Mutating a minibinder against a DUF2384 domain-containing protein

The target is a DUF2384 domain-containing protein from Duganella, possibly just one domain of it. Its binding site combines a helical surface, a short strand and the C-terminal tail. The binder is an 86-residue miniprotein.

Target sequence: MCNDEDYRAARERTIKKMLNMCEWLTHDALVERIGQPWAEEAIVQWETEQRIFSIPSEDGKLYPRFQFDETMKPVLVIKDILALLAKDDSIAIAAWFIFKNGWIEKIVDGKIVSVAPMHALEDREAVLAAARNERGTHFA

Starting binder: GSIDVKAELDKDGNLVVEVYNLPSDNYKIGIWILDLDKEESVPVTKEAEYEYDKKKKIAKVVIPKDKSKVKKGEMIMVPVRPRKKQ

Every structure and binding outcome here is computed, and nothing has been measured.

At the start, binder residues 73 to 80 make backbone hydrogen bonds along the target's tail, from N133 to A140. Binder L34 and L36 rest against target F99, binder E39 forms a salt bridge with target K17, and binder S41 pairs with the backbone of target K100. All mutations are in the binder. Each mutant is built on the running best and compared with it, beginning with the starting design.

The first mutant combines E39→M and V78→W, and predicted binding is reduced. Methionine cannot keep the salt bridge to target K17, and tryptophan puts a large ring where valine lay against target G136. Either could hurt, but the mutant has no reliable pose to inspect.

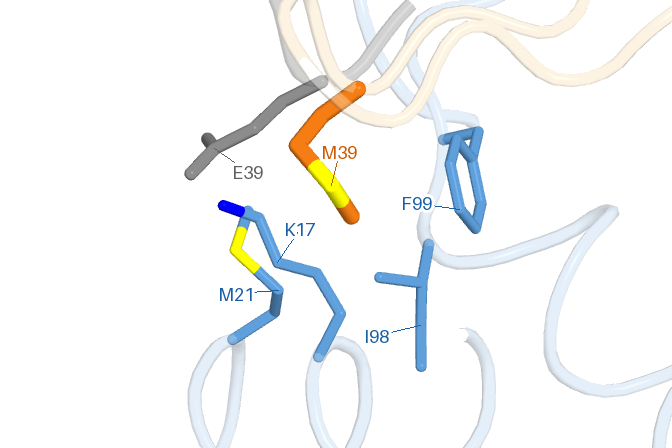
E39→M is shown with the old side chain in gray, the new one in orange, and target K17, M21 and F99 in blue. In every panel, a dashed line is a polar contact in that particular model; the text follows the consensus of the predictions, so the two can differ.

With L34→F, L36→I and E40→K, predicted binding is reduced and the binder's placement becomes uncertain. Both leucines lie against target F99, so the fit there may depend on shape as well as hydrophobicity. The new lysine might also be repelled by target K100.

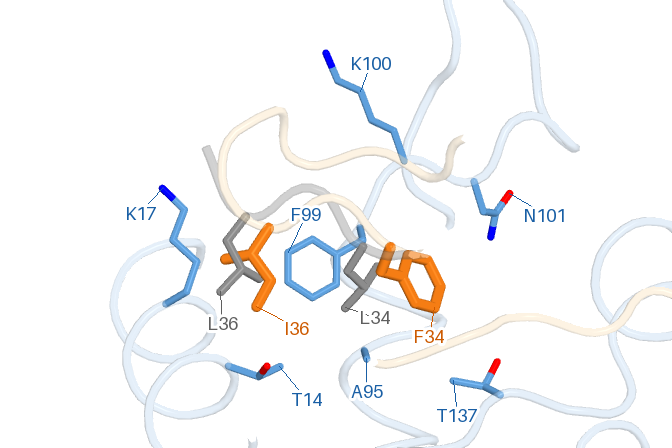
L36→I and L34→F are shown near target T14, K17 and F99.

Pairing E39→I with E40→Q greatly reduces predicted binding. No dependable complex emerges. Since binder E40 only grazes the target, the likelier cause is the loss of E39, whose charge complements target K17.

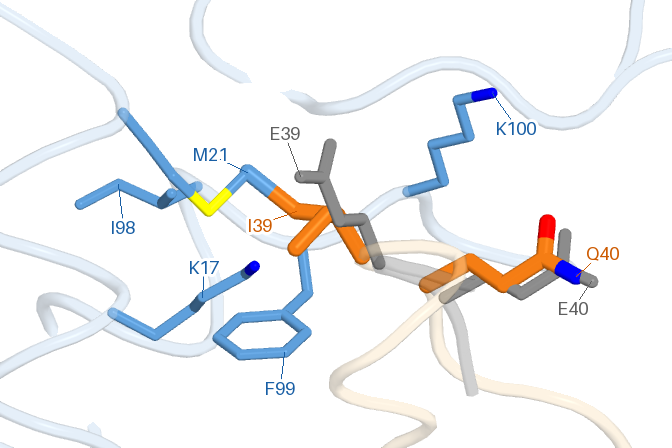
E39→I and E40→Q appear beside target K17, M21 and K100.

Next come D12→N and M77→K, and predicted binding is improved. Binder position 12 has no lasting contact before or after. At 77, packing against target T137 gives way to light contacts that include target E134, where a positive charge may help. The backbone bond to target K100 also passes from binder S41 to E39. Neither mutation is tested alone, and both enter the running best.

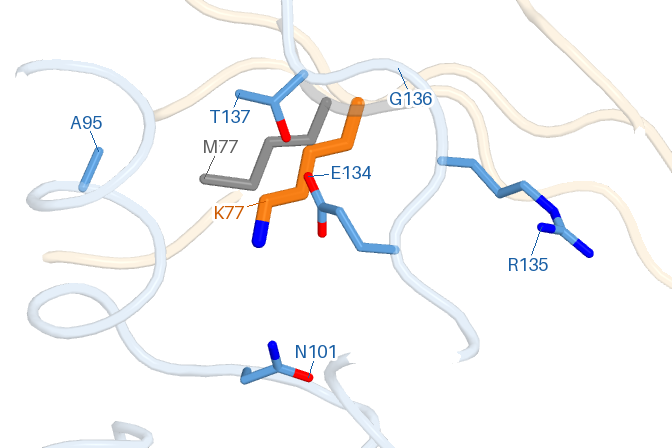
M77→K is drawn among target N101, E134, G136 and T137.

For E39→T, K77→T and R81→Y, predicted binding is sharply reduced. Threonine at 39 still touches target M21 but loses the salt bridge to target K17 and the backbone bond to target K100. Binder T77 meets target E134 without a complementary charge, and position 81 trades target W103 for N133. New backbone bonds elsewhere apparently do not compensate.

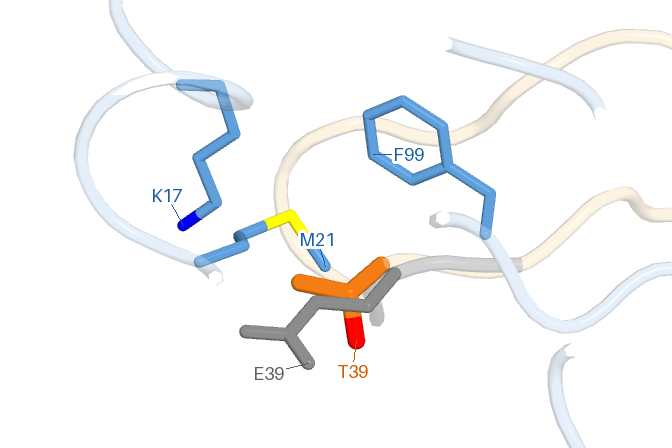
E39→T is shown with target K17, M21 and F99.

The combination L36→F, K72→R and R81→Q leaves predicted binding much reduced. Phenylalanine stays against the target helix but gives up the leucine's contact with target F99 and its backbone hydrogen bond to target K17. Binder R72 gains a bond to the backbone of target N3, while Q81 leaves target W103 for N133. The losses at 36 are one plausible cause.

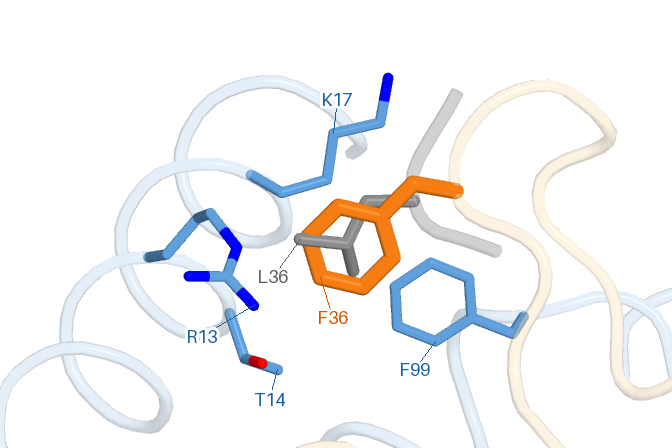
L36→F appears with target R13, T14, K17 and F99.

When L34→K, K72→P and E74→N are made together, predicted binding is greatly reduced, and no convincing pose remains. A charged lysine is probably a poor substitute for leucine beside target F99. Proline may also distort the loop leading to binder position 74, whose backbone bonds to target A140 in the running best.

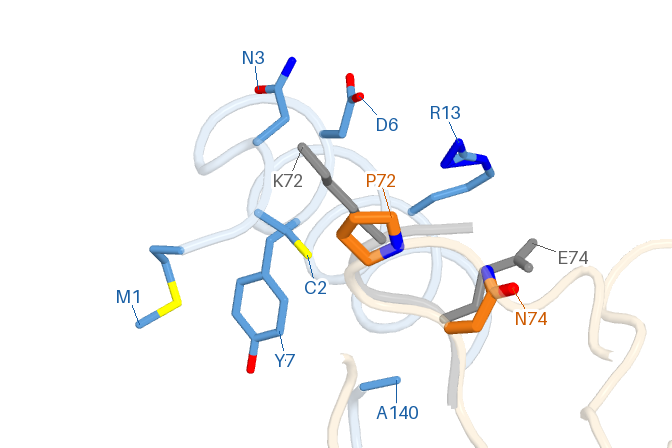
K72→P and E74→N are drawn near target N3, D6 and A140.

L34→N, E74→D and V78→E bring a large reduction in predicted binding. Asparagine still reaches target F99 but offers the ring less nonpolar surface. Binder D74 loses the backbone bond to target A140, and binder V5 loses its bond to target H138. Closer contact between binder E78 and target G136 seems not to make up for this.

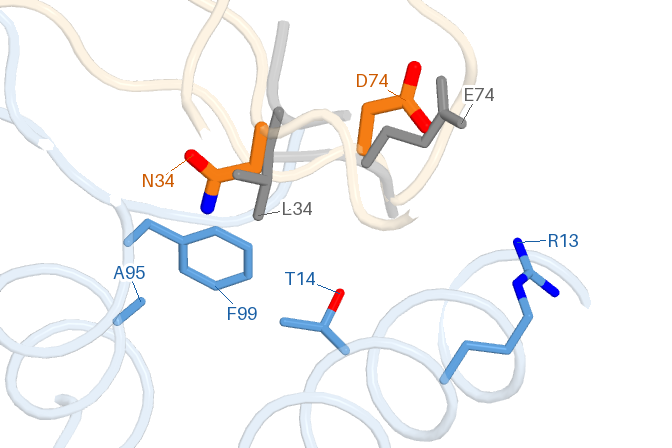
E74→D and L34→N are shown with target R13, T14, A95 and F99.

In the mutant carrying L9→F, K72→R and K77→E, predicted binding is reduced. Binder F9 gains packing against target A140, as does R72 against target N3 and Y7. However, E77 places a negative charge next to target E134, and that repulsion may outweigh the added contact.

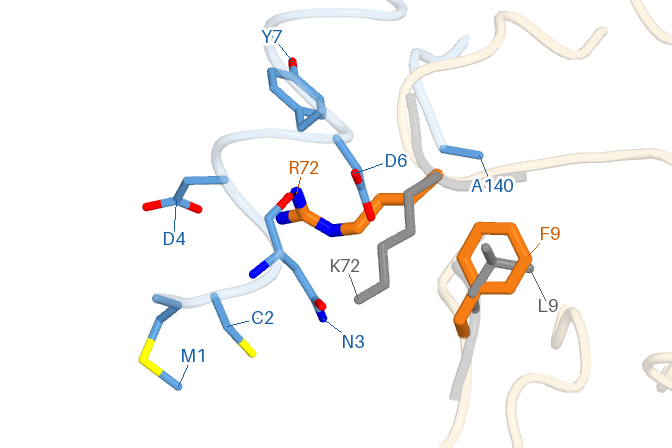
K72→R and L9→F appear near target N3, Y7 and A140.

A7→S with K71→N reduces predicted binding. Serine gains a hydrogen bond to target H138, while binder V5 loses its own bond to that histidine and position 71 loses a faint contact with target A140. These small exchanges do not clearly explain the result.

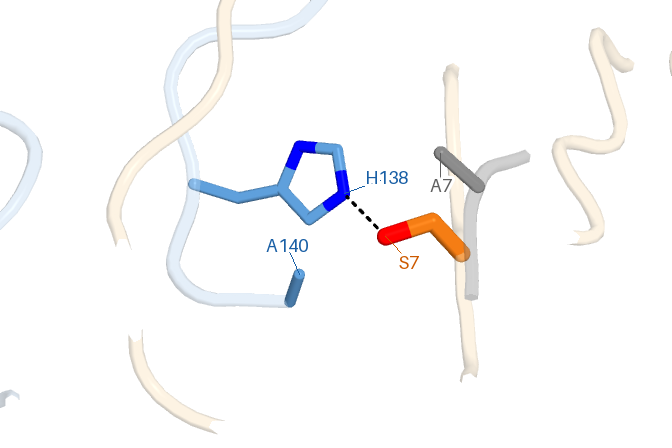
A7→S is shown beside target H138 and A140.

After V5→I, M75→L and R81→M, predicted binding is essentially unchanged. Binder I5 swaps a backbone bond to target H138 for packing, L75 keeps target T137 and F139, and M81 lies on target W103 as arginine did. Similar nonpolar contacts seem to serve about equally well, and the mutations are not kept.

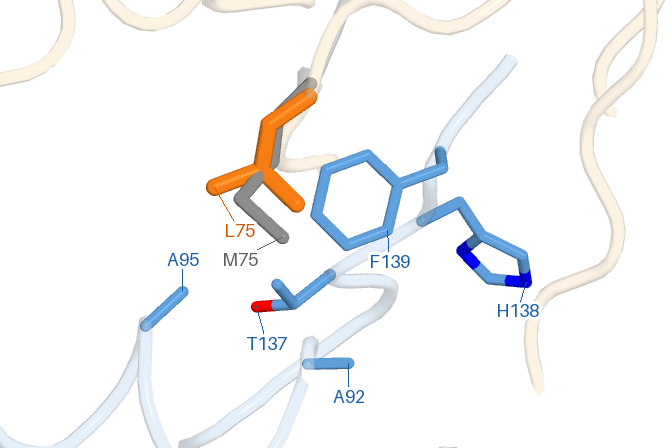
M75→L is drawn with target A95, T137, H138 and F139.

With E39→D, E40→D and V70→E, predicted binding is strongly reduced, and the binder cannot be placed with confidence. Aspartate keeps the charge but is one carbon shorter, so it may reach target K17 and K100 less well than the glutamates. The added acid at binder position 70, near the target's terminal A140, could also contribute.

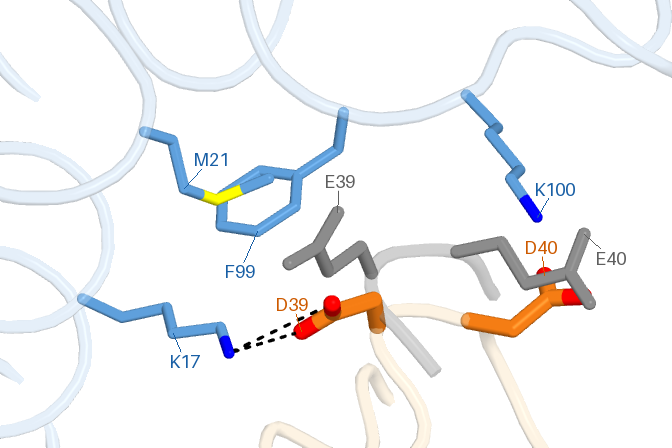
E39→D and E40→D appear beside target K17, M21 and K100.

The set L34→V, M75→I and I76→V greatly reduces predicted binding and yields no trustworthy pose. The original residues meet target F99, F139 and H138, respectively. All stay hydrophobic, but 34 and 75 now branch close to the backbone, which may cost them reach.

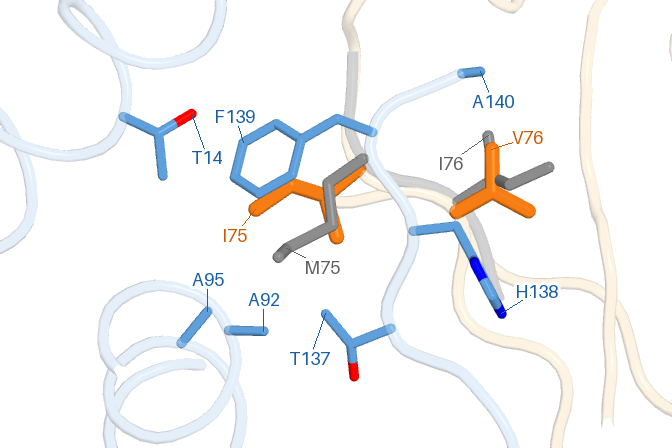
M75→I and I76→V are shown along target T137, H138 and F139.

Changing I76→M, P79→N and V80→H greatly improves predicted binding. The pose shifts, with the binder strand sliding about two residues along the target's tail. Binder position 76 now pairs with the backbone of target A140 instead of H138, and binder H80 pairs with target G136. Where proline made no stable contact, N79 hydrogen-bonds to target T137 and the backbone of target R135.

Proline lacks a backbone NH and often disrupts strands, so its removal may permit the new alignment, although the mutations cannot be separated. Binder G73 loses its bond to target A140, but binder L34 gains target F139, K38 bonds to target K100, and E40 bonds to target S114. This mutant becomes the running best.

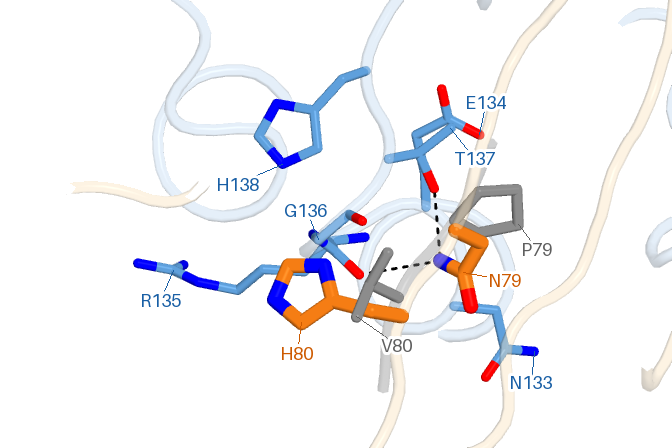
P79→N and V80→H are shown with target R135, G136 and T137, with the old binder laid onto the new pose.

On that background, K38→Y, M75→I and K77→Y sharply reduce predicted binding. Position 38 keeps its backbone bond to target K100. Binder M75 now sits between the target's first helix and F139, and isoleucine there loses target T14. Tyrosine at 77 removes the salt bridge that lysine makes with target E134 in this pose. Binder N79 and H80 also lose hydrogen bonds, suggesting that the tail pairing loosens.

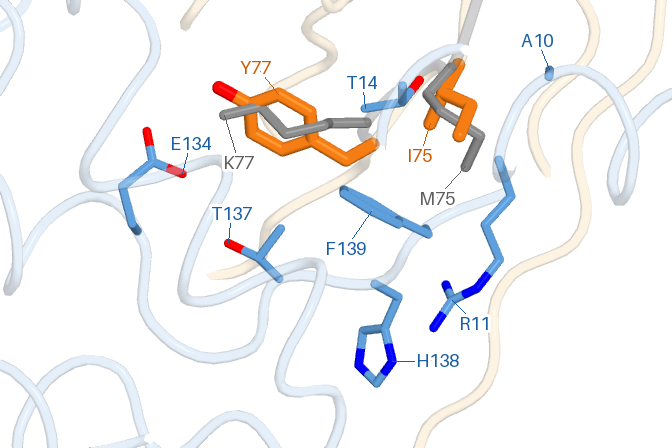
M75→I and K77→Y appear with target A10, T14, E134 and F139.

For I33→A, S41→N and E74→W, predicted binding is improved. The mutated positions offer little explanation: 33 remains off the interface, 41 keeps its backbone bond to target K100, and 74 still only brushes target A10. The effect may be indirect, since binder M76 gains packing on target A140 and R81 bonds to the backbone of target N133. All three mutations join the running best.

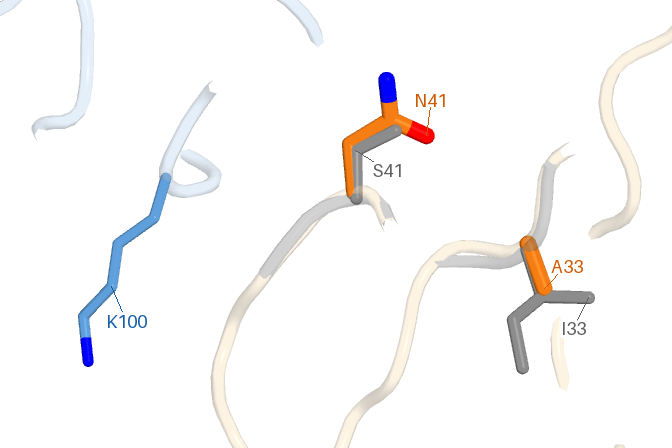
S41→N and I33→A are drawn with target K100.

Together, E8→S, E39→K and M75→V leave predicted binding greatly reduced. Position 8 stays peripheral, but the charge reversal at 39 removes the salt bridge to target K17, and the shorter valine loses target Y7 and R11. Binder K38 and E40 also lose their bonds to target K100 and S114, respectively. Both charge and reach probably matter.

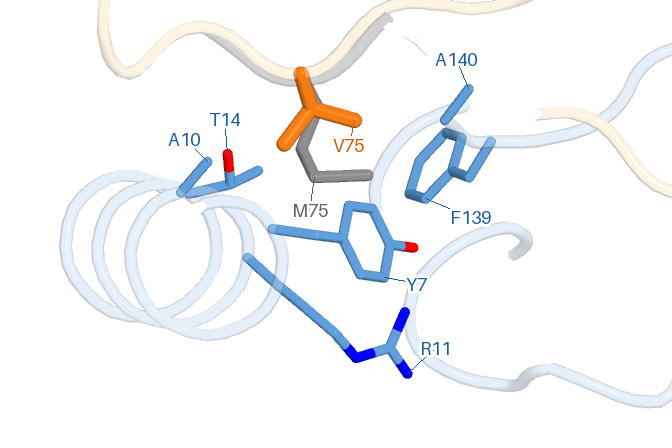
M75→V is shown among target Y7, A10, R11 and F139.

With E8→A and L36→Y, predicted binding is about the same. Alanine gives up only faint contacts. Tyrosine keeps target R13 and F99 and, while losing target K17, adds hydrogen bonds to target A10 and T14. Its hydroxyl may explain why it is tolerated, though the earlier phenylalanine mutant had a different background and other mutations. Neither change is kept.

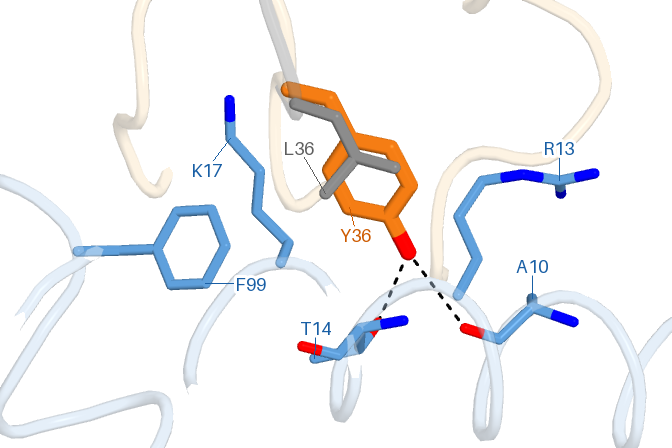
L36→Y appears with target A10, T14, K17 and F99.

The overall best design carries D12→N, I33→A, S41→N, E74→W, I76→M, M77→K, P79→N and V80→H. Its predicted binding is greatly improved over the start, and its interface is modelled with confidence.

Final binder: GSIDVKAELDKNGNLVVEVYNLPSDNYKIGIWALDLDKEENVPVTKEAEYEYDKKKKIAKVVIPKDKSKVKKGWMMKVNHRPRKKQ

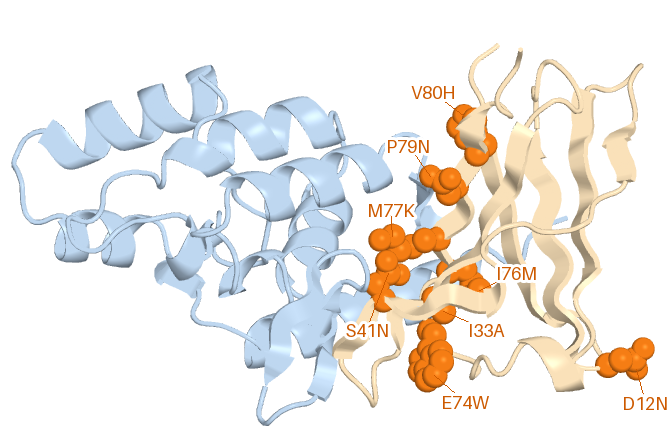
The final complex shows the target in pale blue, the binder in pale orange, and side chains that differ from the start as orange spheres.

The predictions favor a binder strand that pairs with the target's tail, with binder positions 76, 78 and 80 bonding to the backbones of target A140, H138 and G136. At binder position 79 they favor a hydrogen-bonding residue such as asparagine over proline, at least alongside M76 and H80. Binder positions 38 to 41 provide another backbone anchor at target K100.

Around those anchors, the favored side chains are glutamate at binder 39 for target K17, lysine at 77 for target E134, leucine at 34 for target F99 and F139, and a long, flexible nonpolar residue at 75 between the target helix and F139. Binder position 36 accepts leucine or tyrosine. Because every mutant combines several changes, these preferences are inferences. The predictions argue against replacing binder E39 (even with aspartate) or L34, removing the positive charge at 77, and putting valine or isoleucine at 75.